# Tuning an antibody Fv against a viral terminase

The target is a terminase from a viral metagenome, possibly a single domain of it: MPKVNNGQVIMAKEAVQGLANRRDIPAKYHVALLRWTRKFIDELAAVQDARNSIILKYAGEEGTTVNVDDEHYKDCLKEVSDLMLEESKLDEELVKIPGTVTKDGAEQDIFIDGADLLMLEPFIEIIEG

The starting Fv, numbered sequentially along each chain: VH: QVQLVQSGAEVKKPGASVKVSCKASGYTFTSHSMHWVRQAPGQGLEWMGYIDAKSGTTEYNQKFKDRVTMTRDTSTSTVYMELSSLRSEDTAVYYCARLGVNENSLAYWGQGTLVTVSS VL: DVVMTQSPLSLPVTLGQPASISCRSSQSLDNIVLEMDLHWFQQRPGQSPRRLIYKASNRASGVPDRFSGSGSGTDFTLKISRVEAEDVGVYYCSQFVQVPMTFGGGTKVEIK

Predicted starting complex, target first:
Amino acid sequence: MPKVNNGQVIMAKEAVQGLANRRDIPAKYHVALLRWTRKFIDELAAVQDARNSIILKYAGEEGTTVNVDDEHYKDCLKEVSDLMLEESKLDEELVKIPGTVTKDGAEQDIFIDGADLLMLEPFIEIIEG
Amino acid sequence: QVQLVQSGAEVKKPGASVKVSCKASGYTFTSHSMHWVRQAPGQGLEWMGYIDAKSGTTEYNQKFKDRVTMTRDTSTSTVYMELSSLRSEDTAVYYCARLGVNENSLAYWGQGTLVTVSS
Amino acid sequence: DVVMTQSPLSLPVTLGQPASISCRSSQSLDNIVLEMDLHWFQQRPGQSPRRLIYKASNRASGVPDRFSGSGSGTDFTLKISRVEAEDVGVYYCSQFVQVPMTFGGGTKVEIK
């Protein structure tokens, strides 16, 4: 089972949403992807809440961030960074995504943006279609 | 509502010092740091450093560390920037500026103070 | 130090036409506390700088919606959808993910 940290969960948000919204993934794989995506979203929300709680602690008012010239910035950054390095509670097997699909009787490649693939790498396995 | 009002233009000779003031109003002075940014004629913007108005703690651009001193007077809500051992290259407009709350970017700027260094 | 590189250095534009200004940083400006810490400023002739965009894409108060910012990581763009005469001036990008705060070299926008 893959070990990922909270930072990898945060960074993958948009790539996971993009993957879950694709229309070219067969239902067989898409159902498993959607089940996993629900667990990913729950864990993402928990990590975001923990990060926001740390930031609020240091911001002191209606804070949504801490400016670099704030005396607490370095402590805030360290605590948030430590949170991001913690092991994620998202403890799931790799999601299997086909590299090719059959459409209109012909085999076609599934194309994933390289930037998205980099973010998805800890969570997915590309398999032969 | 936030206003930063700077002292007037200065003419100095090489080797002298200049002290520019920046009076703040429209916010709680001790809740924010004040930054200084300079601009030589026809040139871009150059960050010099900041002073925390509450503690007086400073952070200087290393380029100016040996020649710049920033201070503040909380009773008058005024920040000062002093640049010593002036050279002709120090001829510039000097701006005070403050970050926006939770924006990490210079939202408020003074009107600028021209410092001319010439023989 | 984070080096900020702007292009073009000079941008002659026709009134009513779009304009686009690029800013690249020598390192990523993504920060887990600060978010995307890239900011845009306008300086009209004879005036102090004025903030247009903060955190890559957020328009400052009072800035017309013809100004927009985009980008992430190390590559950022400021766009003016339809240039007006009042948009003449020099535009700067800036970062403050770390000390020292640094600015791009500027892009002079002028009407041709």

All structures and binding effects here come from computational prediction, not laboratory measurement.

## Round 1: heavy G100V + heavy N104R

This pair gave a large predicted loss. In the starting design, both CDR-H3 residues hydrogen-bonded through their backbones to target N67, and heavy N104 also lay against target N67 and V68 and bonded to the V68 backbone. The mutant could not be placed reliably on the target. Larger side chains may crowd this close approach, though either mutation could be responsible.

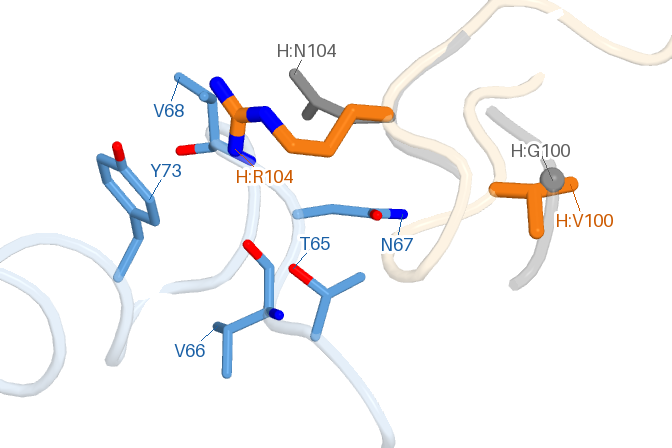
Heavy G100V + N104R overlaid on the earlier pose near target N67 and V68, with old side chains gray, new ones orange and target residues blue. Throughout, dashed lines are the polar contacts of just the one model drawn; the text follows the consensus of the predictions, so the two can differ.

## Round 2: heavy N102Q + light V33Y

Predicted binding fell sharply, and no trustworthy complex emerged. Heavy N102 had rested on target G63 and T65, while light V33 sat against the helical residues Y73, C76, L77 and V80 of the target. A tyrosine may be too big for that hydrophobic patch, but the longer glutamine could also have contributed.

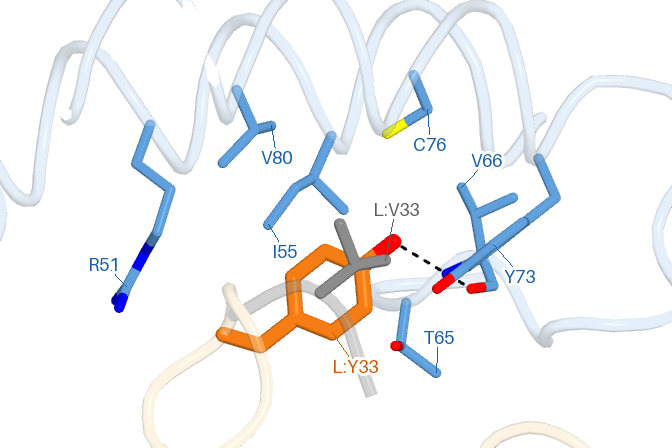
Light V33Y beside target Y73, C76 and V80.

## Round 3: heavy L99A + light I32T

The result was a large predicted loss, again with an uncertain binding mode. Heavy L99 had covered target N67 and D69. Light I32 had touched target L77, V80 and S81, with its backbone bonded to target R51. Both replacements remove nonpolar surface, which plausibly weakened two parts of the interface at once.

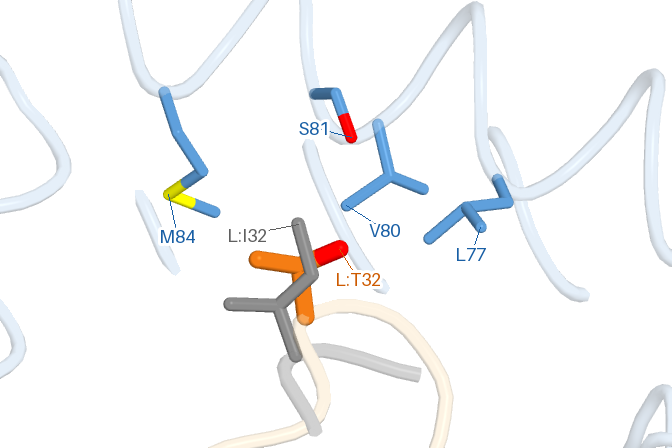
Light I32T near target L77, V80, S81 and M84.

## Round 4: heavy N102H + heavy N104F

Here the model predicted a steep loss and could not settle on a pose. The two asparagines had followed the target loop from G63 to V68. Rings are bulkier, and phenylalanine has no side-chain group that could hydrogen-bond to the target V68 backbone, so both shape and polarity are suspects.

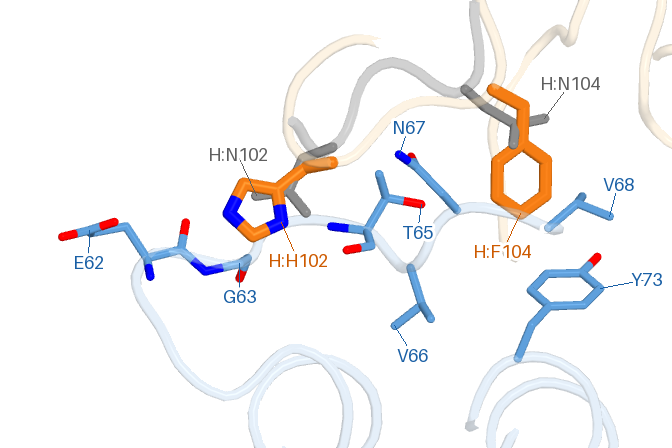
Heavy N102H + N104F superimposed on the earlier pose along target G63, T65, N67 and V68.

## Round 5: heavy D52Y + light L34T

These mutations produced a predicted gain and were carried into a new incumbent. Heavy D52, in CDR-H2, had put a negative charge near target E71. Tyrosine instead lay against E71 and hydrogen-bonded to it, so a likely repulsion became a favorable contact. Light L34 had leaned on target V68 and Y73, whereas threonine only grazed that area.

Elsewhere, heavy N102 picked up bonds to target T64, while backbone bonds from heavy E103 to target N67 and from light I32 to target R51 disappeared. The tyrosine offers the clearer explanation, but it was not tested alone.

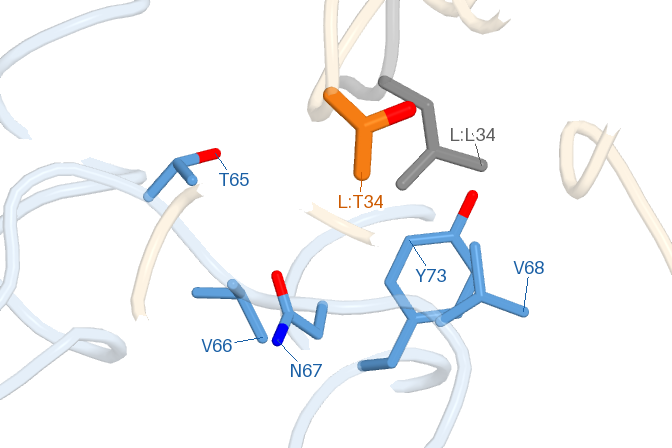
Light L34T beside target T65 through V68 and Y73.

## Round 6: heavy S31N + heavy N102D + light D30Y

Another predicted gain followed, and all three mutations joined the incumbent. Heavy S31 and light D30 had lacked stable contacts. Now heavy N31 hydrogen-bonded to target E62, and light Y30 reached target M11. Heavy D102 kept the asparagine's bonds to the target T64 side chain and the T64 and T65 backbone, and added one to the T65 side chain. A short carboxylate is a natural acceptor for threonine hydroxyls and backbone NH groups.

Heavy H32 and V101 also engaged target E62. Light I32 regained its backbone bond to target R51, while light V33 lost one to target T65. The broader contact probably helped, though the credit cannot be divided.

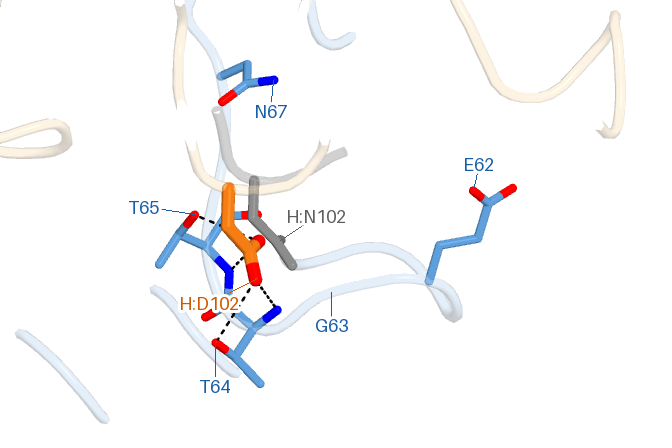
Heavy N102D among target G63, T64 and T65.

## Round 7: heavy T28N + heavy L99P

Against the new incumbent, this was a large predicted loss. Heavy T28 had only brushed target E62, and asparagine made no lasting contact. Proline at heavy 99 gave up most of leucine's contact with target N67 and D69. Heavy N31 and H32 also lost their bonds to target E62, and contacts around target D69 rearranged. Proline's short ring and restricted backbone may have disturbed CDR-H3.

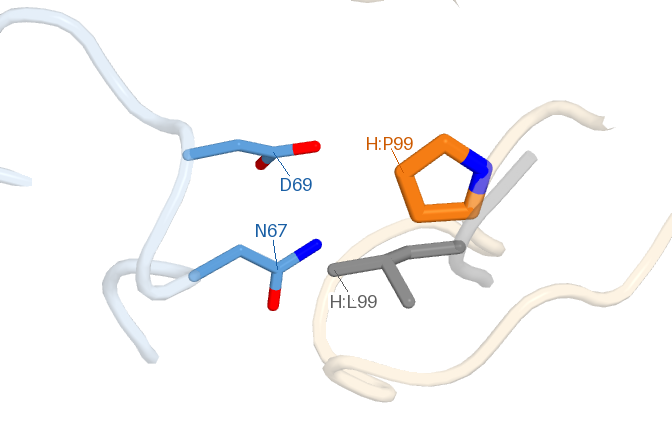
Heavy L99P next to target N67 and D69.

## Round 8: light E35G + light V99G

The two glycines brought a predicted gain and were kept in the incumbent. Light E35 had formed a salt bridge with target R51, and light V99, in CDR-L3, had made marginal contact with target V68. Neither glycine touched the target consistently. R51 now hydrogen-bonded to light Y30 and lost its bond to the light I32 backbone.

The contacts do not really explain the improvement. Exposed salt bridges often contribute little, and glycine may have let CDR-L1 settle differently, but that is conjecture.

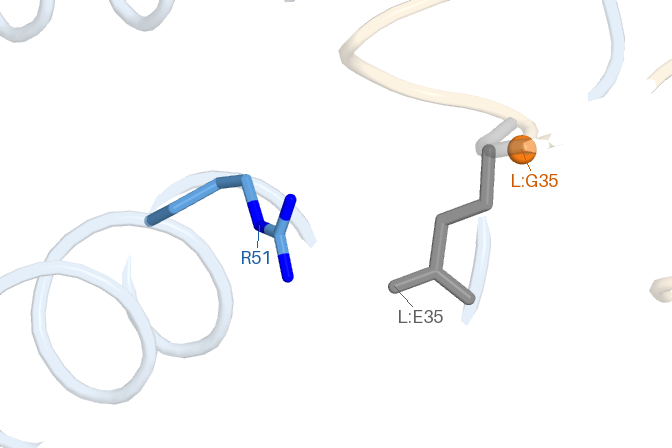
Light E35G near target R51.

## Round 9: heavy D102E + light Y30V

This combination led to a predicted loss. Glutamate at heavy 102 kept the bonds to target T64 but dropped those to T65, suggesting that reach matters even at constant charge. Valine at light 30 reached neither target M11 nor R51. Heavy N31 and H32 also let go of target E62, and new contacts with target T65 and N67 apparently did not compensate.

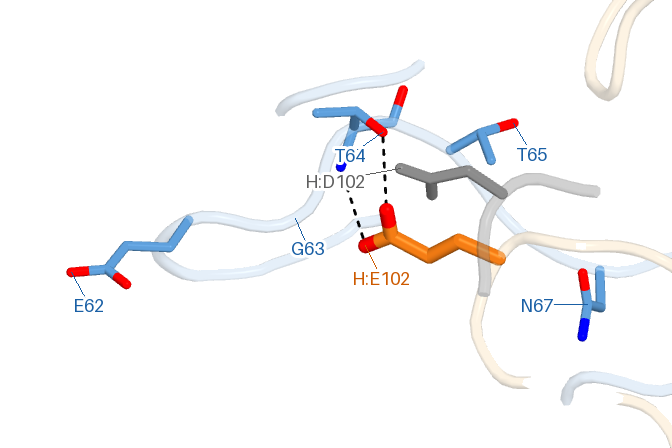
Heavy D102E beside target G63, T64 and T65.

## Round 10: heavy L99Q + light F96W

A large predicted loss came with these two, and the complex was too uncertain to interpret. Heavy L99 had pressed against target N67 and D69, and light F96 against target V68. Glutamine makes the first contact polar and tryptophan enlarges the second, either of which might spoil the fit.

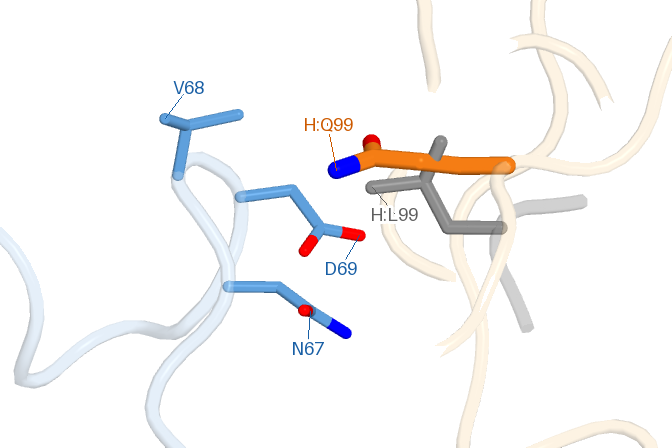
Heavy L99Q near target N67, V68 and D69.

## Round 11: heavy Y52L + heavy E103G + light I32P

The trio caused a major predicted loss. Leucine at heavy 52 could not replace tyrosine's hydrogen bond and scarcely reached target E71. Light I32 had spanned target R51, V80 and M84, whereas proline rested only on target L77. Heavy E103 had hardly met target N67, and glycine gained a backbone bond there, but heavy D102 lost some of its hold on target G63 and T64. The lost contacts seem to have outweighed the new ones.

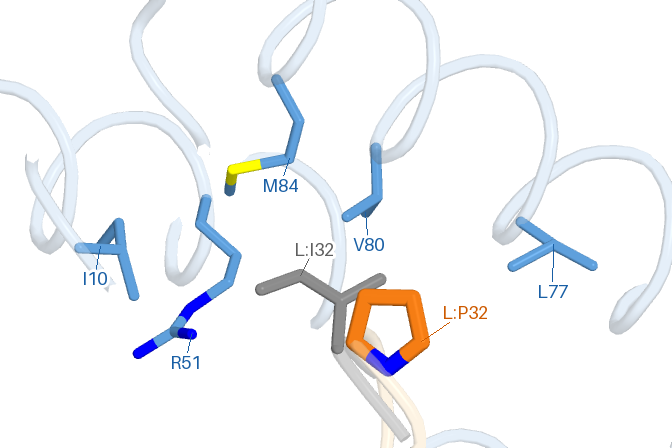
Light I32P among target R51, L77, V80 and M84.

## Round 12: heavy S33L + heavy G100V + heavy D102E

Predicted binding dropped heavily, leaving no dependable pose. Heavy S33 had bonded to the target D69 backbone, heavy G100 to target N67, and heavy D102 to target T64 and T65. Each replacement enlarges a small residue lying against the target loop, so crowding is a reasonable guess. Leucine also removes serine's hydroxyl.

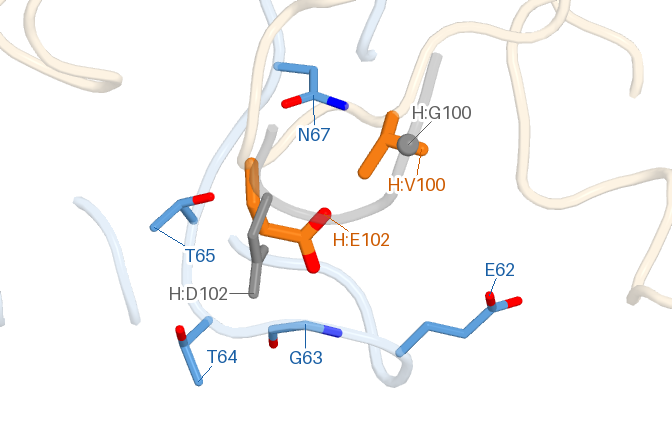
Heavy G100V + D102E laid over the earlier pose near target T64, T65 and N67.

## Round 13: heavy G100E + heavy D102Y

This too was a large predicted loss without a credible complex. Glutamate added bulk and charge where glycine's backbone had met target N67, and tyrosine removed the compact carboxylate bonded to target T64 and T65. Every replacement of heavy G100 accompanied a severe predicted loss, although always alongside other mutations.

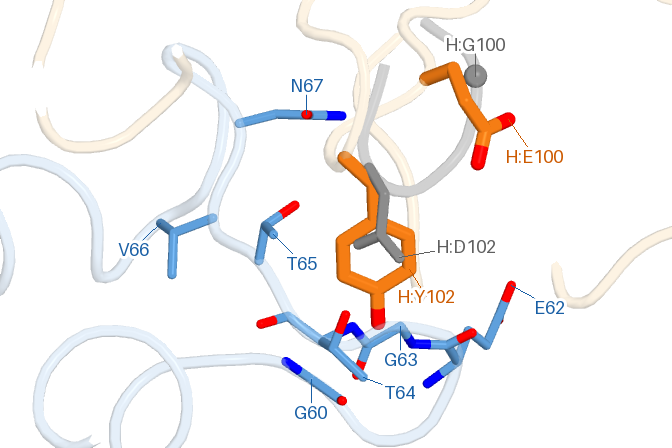
Heavy G100E + D102Y mapped onto the earlier pose beside target E62 through N67.

## Round 14: heavy N104I + light Y30F

The prediction was a substantial loss. Isoleucine at heavy 104 retained the backbone bond and contact with target N67, but lost both the contact and the hydrogen bond with target V68. Phenylalanine at light 30, lacking the hydroxyl that could bond to target R51, no longer held target M11 either. Heavy D102 also lost a bond to target T65. Polar groups may position both mutated side chains, though their effects were not separated.

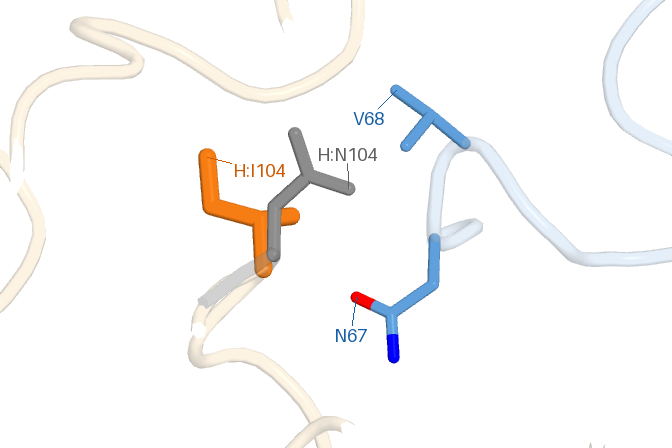
Heavy N104I beside target N67 and V68.

## Round 15: light Y30S + light T34L

These mutations ended in a predicted loss. Leucine at light 34 restored the contact with target V68 and Y73 that threonine had largely given up. Serine at light 30, despite its hydroxyl, made no lasting contact with target M11 or R51. Together with the valine and phenylalanine variants, this suggests that light 30 needs both tyrosine's length and its hydroxyl.

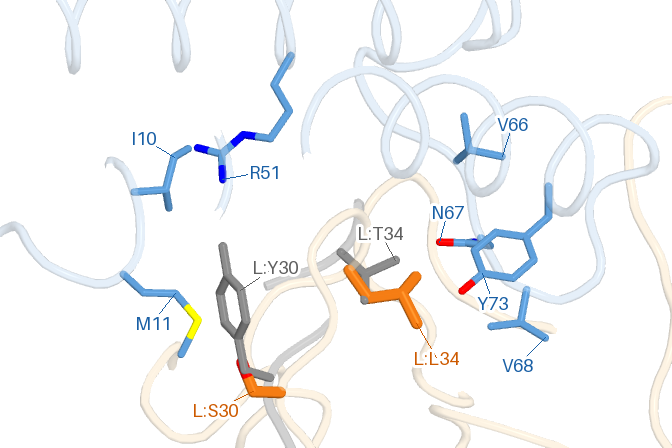
Light Y30S + T34L near target M11, R51, V68 and Y73.

## What the predictions favor

The best design was the incumbent from round 8, carrying heavy S31N + D52Y + N102D and light D30Y + L34T + E35G + V99G. It showed a large predicted gain over the start, with a confidently modelled interface.

Its sequence: VH: QVQLVQSGAEVKKPGASVKVSCKASGYTFTNHSMHWVRQAPGQGLEWMGYIYAKSGTTEYNQKFKDRVTMTRDTSTSTVYMELSSLRSEDTAVYYCARLGVDENSLAYWGQGTLVTVSS VL: DVVMTQSPLSLPVTLGQPASISCRSSQSLYNIVTGMDLHWFQQRPGQSPRRLIYKASNRASGVPDRFSGSGSGTDFTLKISRVEAEDVGVYYCSQFVQGPMTFGGGTKVEIK

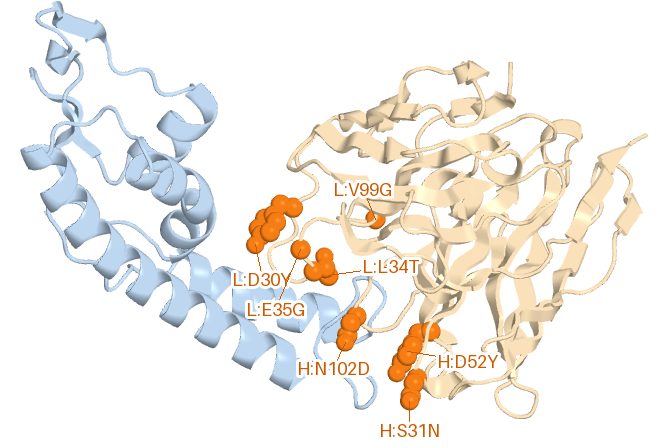
The final complex, with the target pale blue, the binder pale orange and side chains that differ from the start as orange spheres.

Along the target loop from E62 to E71, the predictions favored compact hydrogen-bonding residues: heavy N31 and H32 for E62, heavy D102 for T64 and T65, heavy N104 for N67 and V68, and heavy S33 and H35 for D69. They also favored glycine at heavy 100, nonpolar contact from heavy L99 and light F96, and a tyrosine at heavy 52 facing target E71.

On the target's helices, they favored branched hydrophobic residues at light 32 and 33 against the patch around Y73, L77, V80 and M84. Light N31 bonded to target Y73, and light Y30 linked target M11 and R51. A salt bridge to R51 was dispensable.

The modelled results argue against extra bulk at heavy 100, 102 and 104, a negative charge beside target E71, and shrinking or inserting proline at heavy 99 or light 32. Because mutations always came in groups, each single-position preference remains an inference.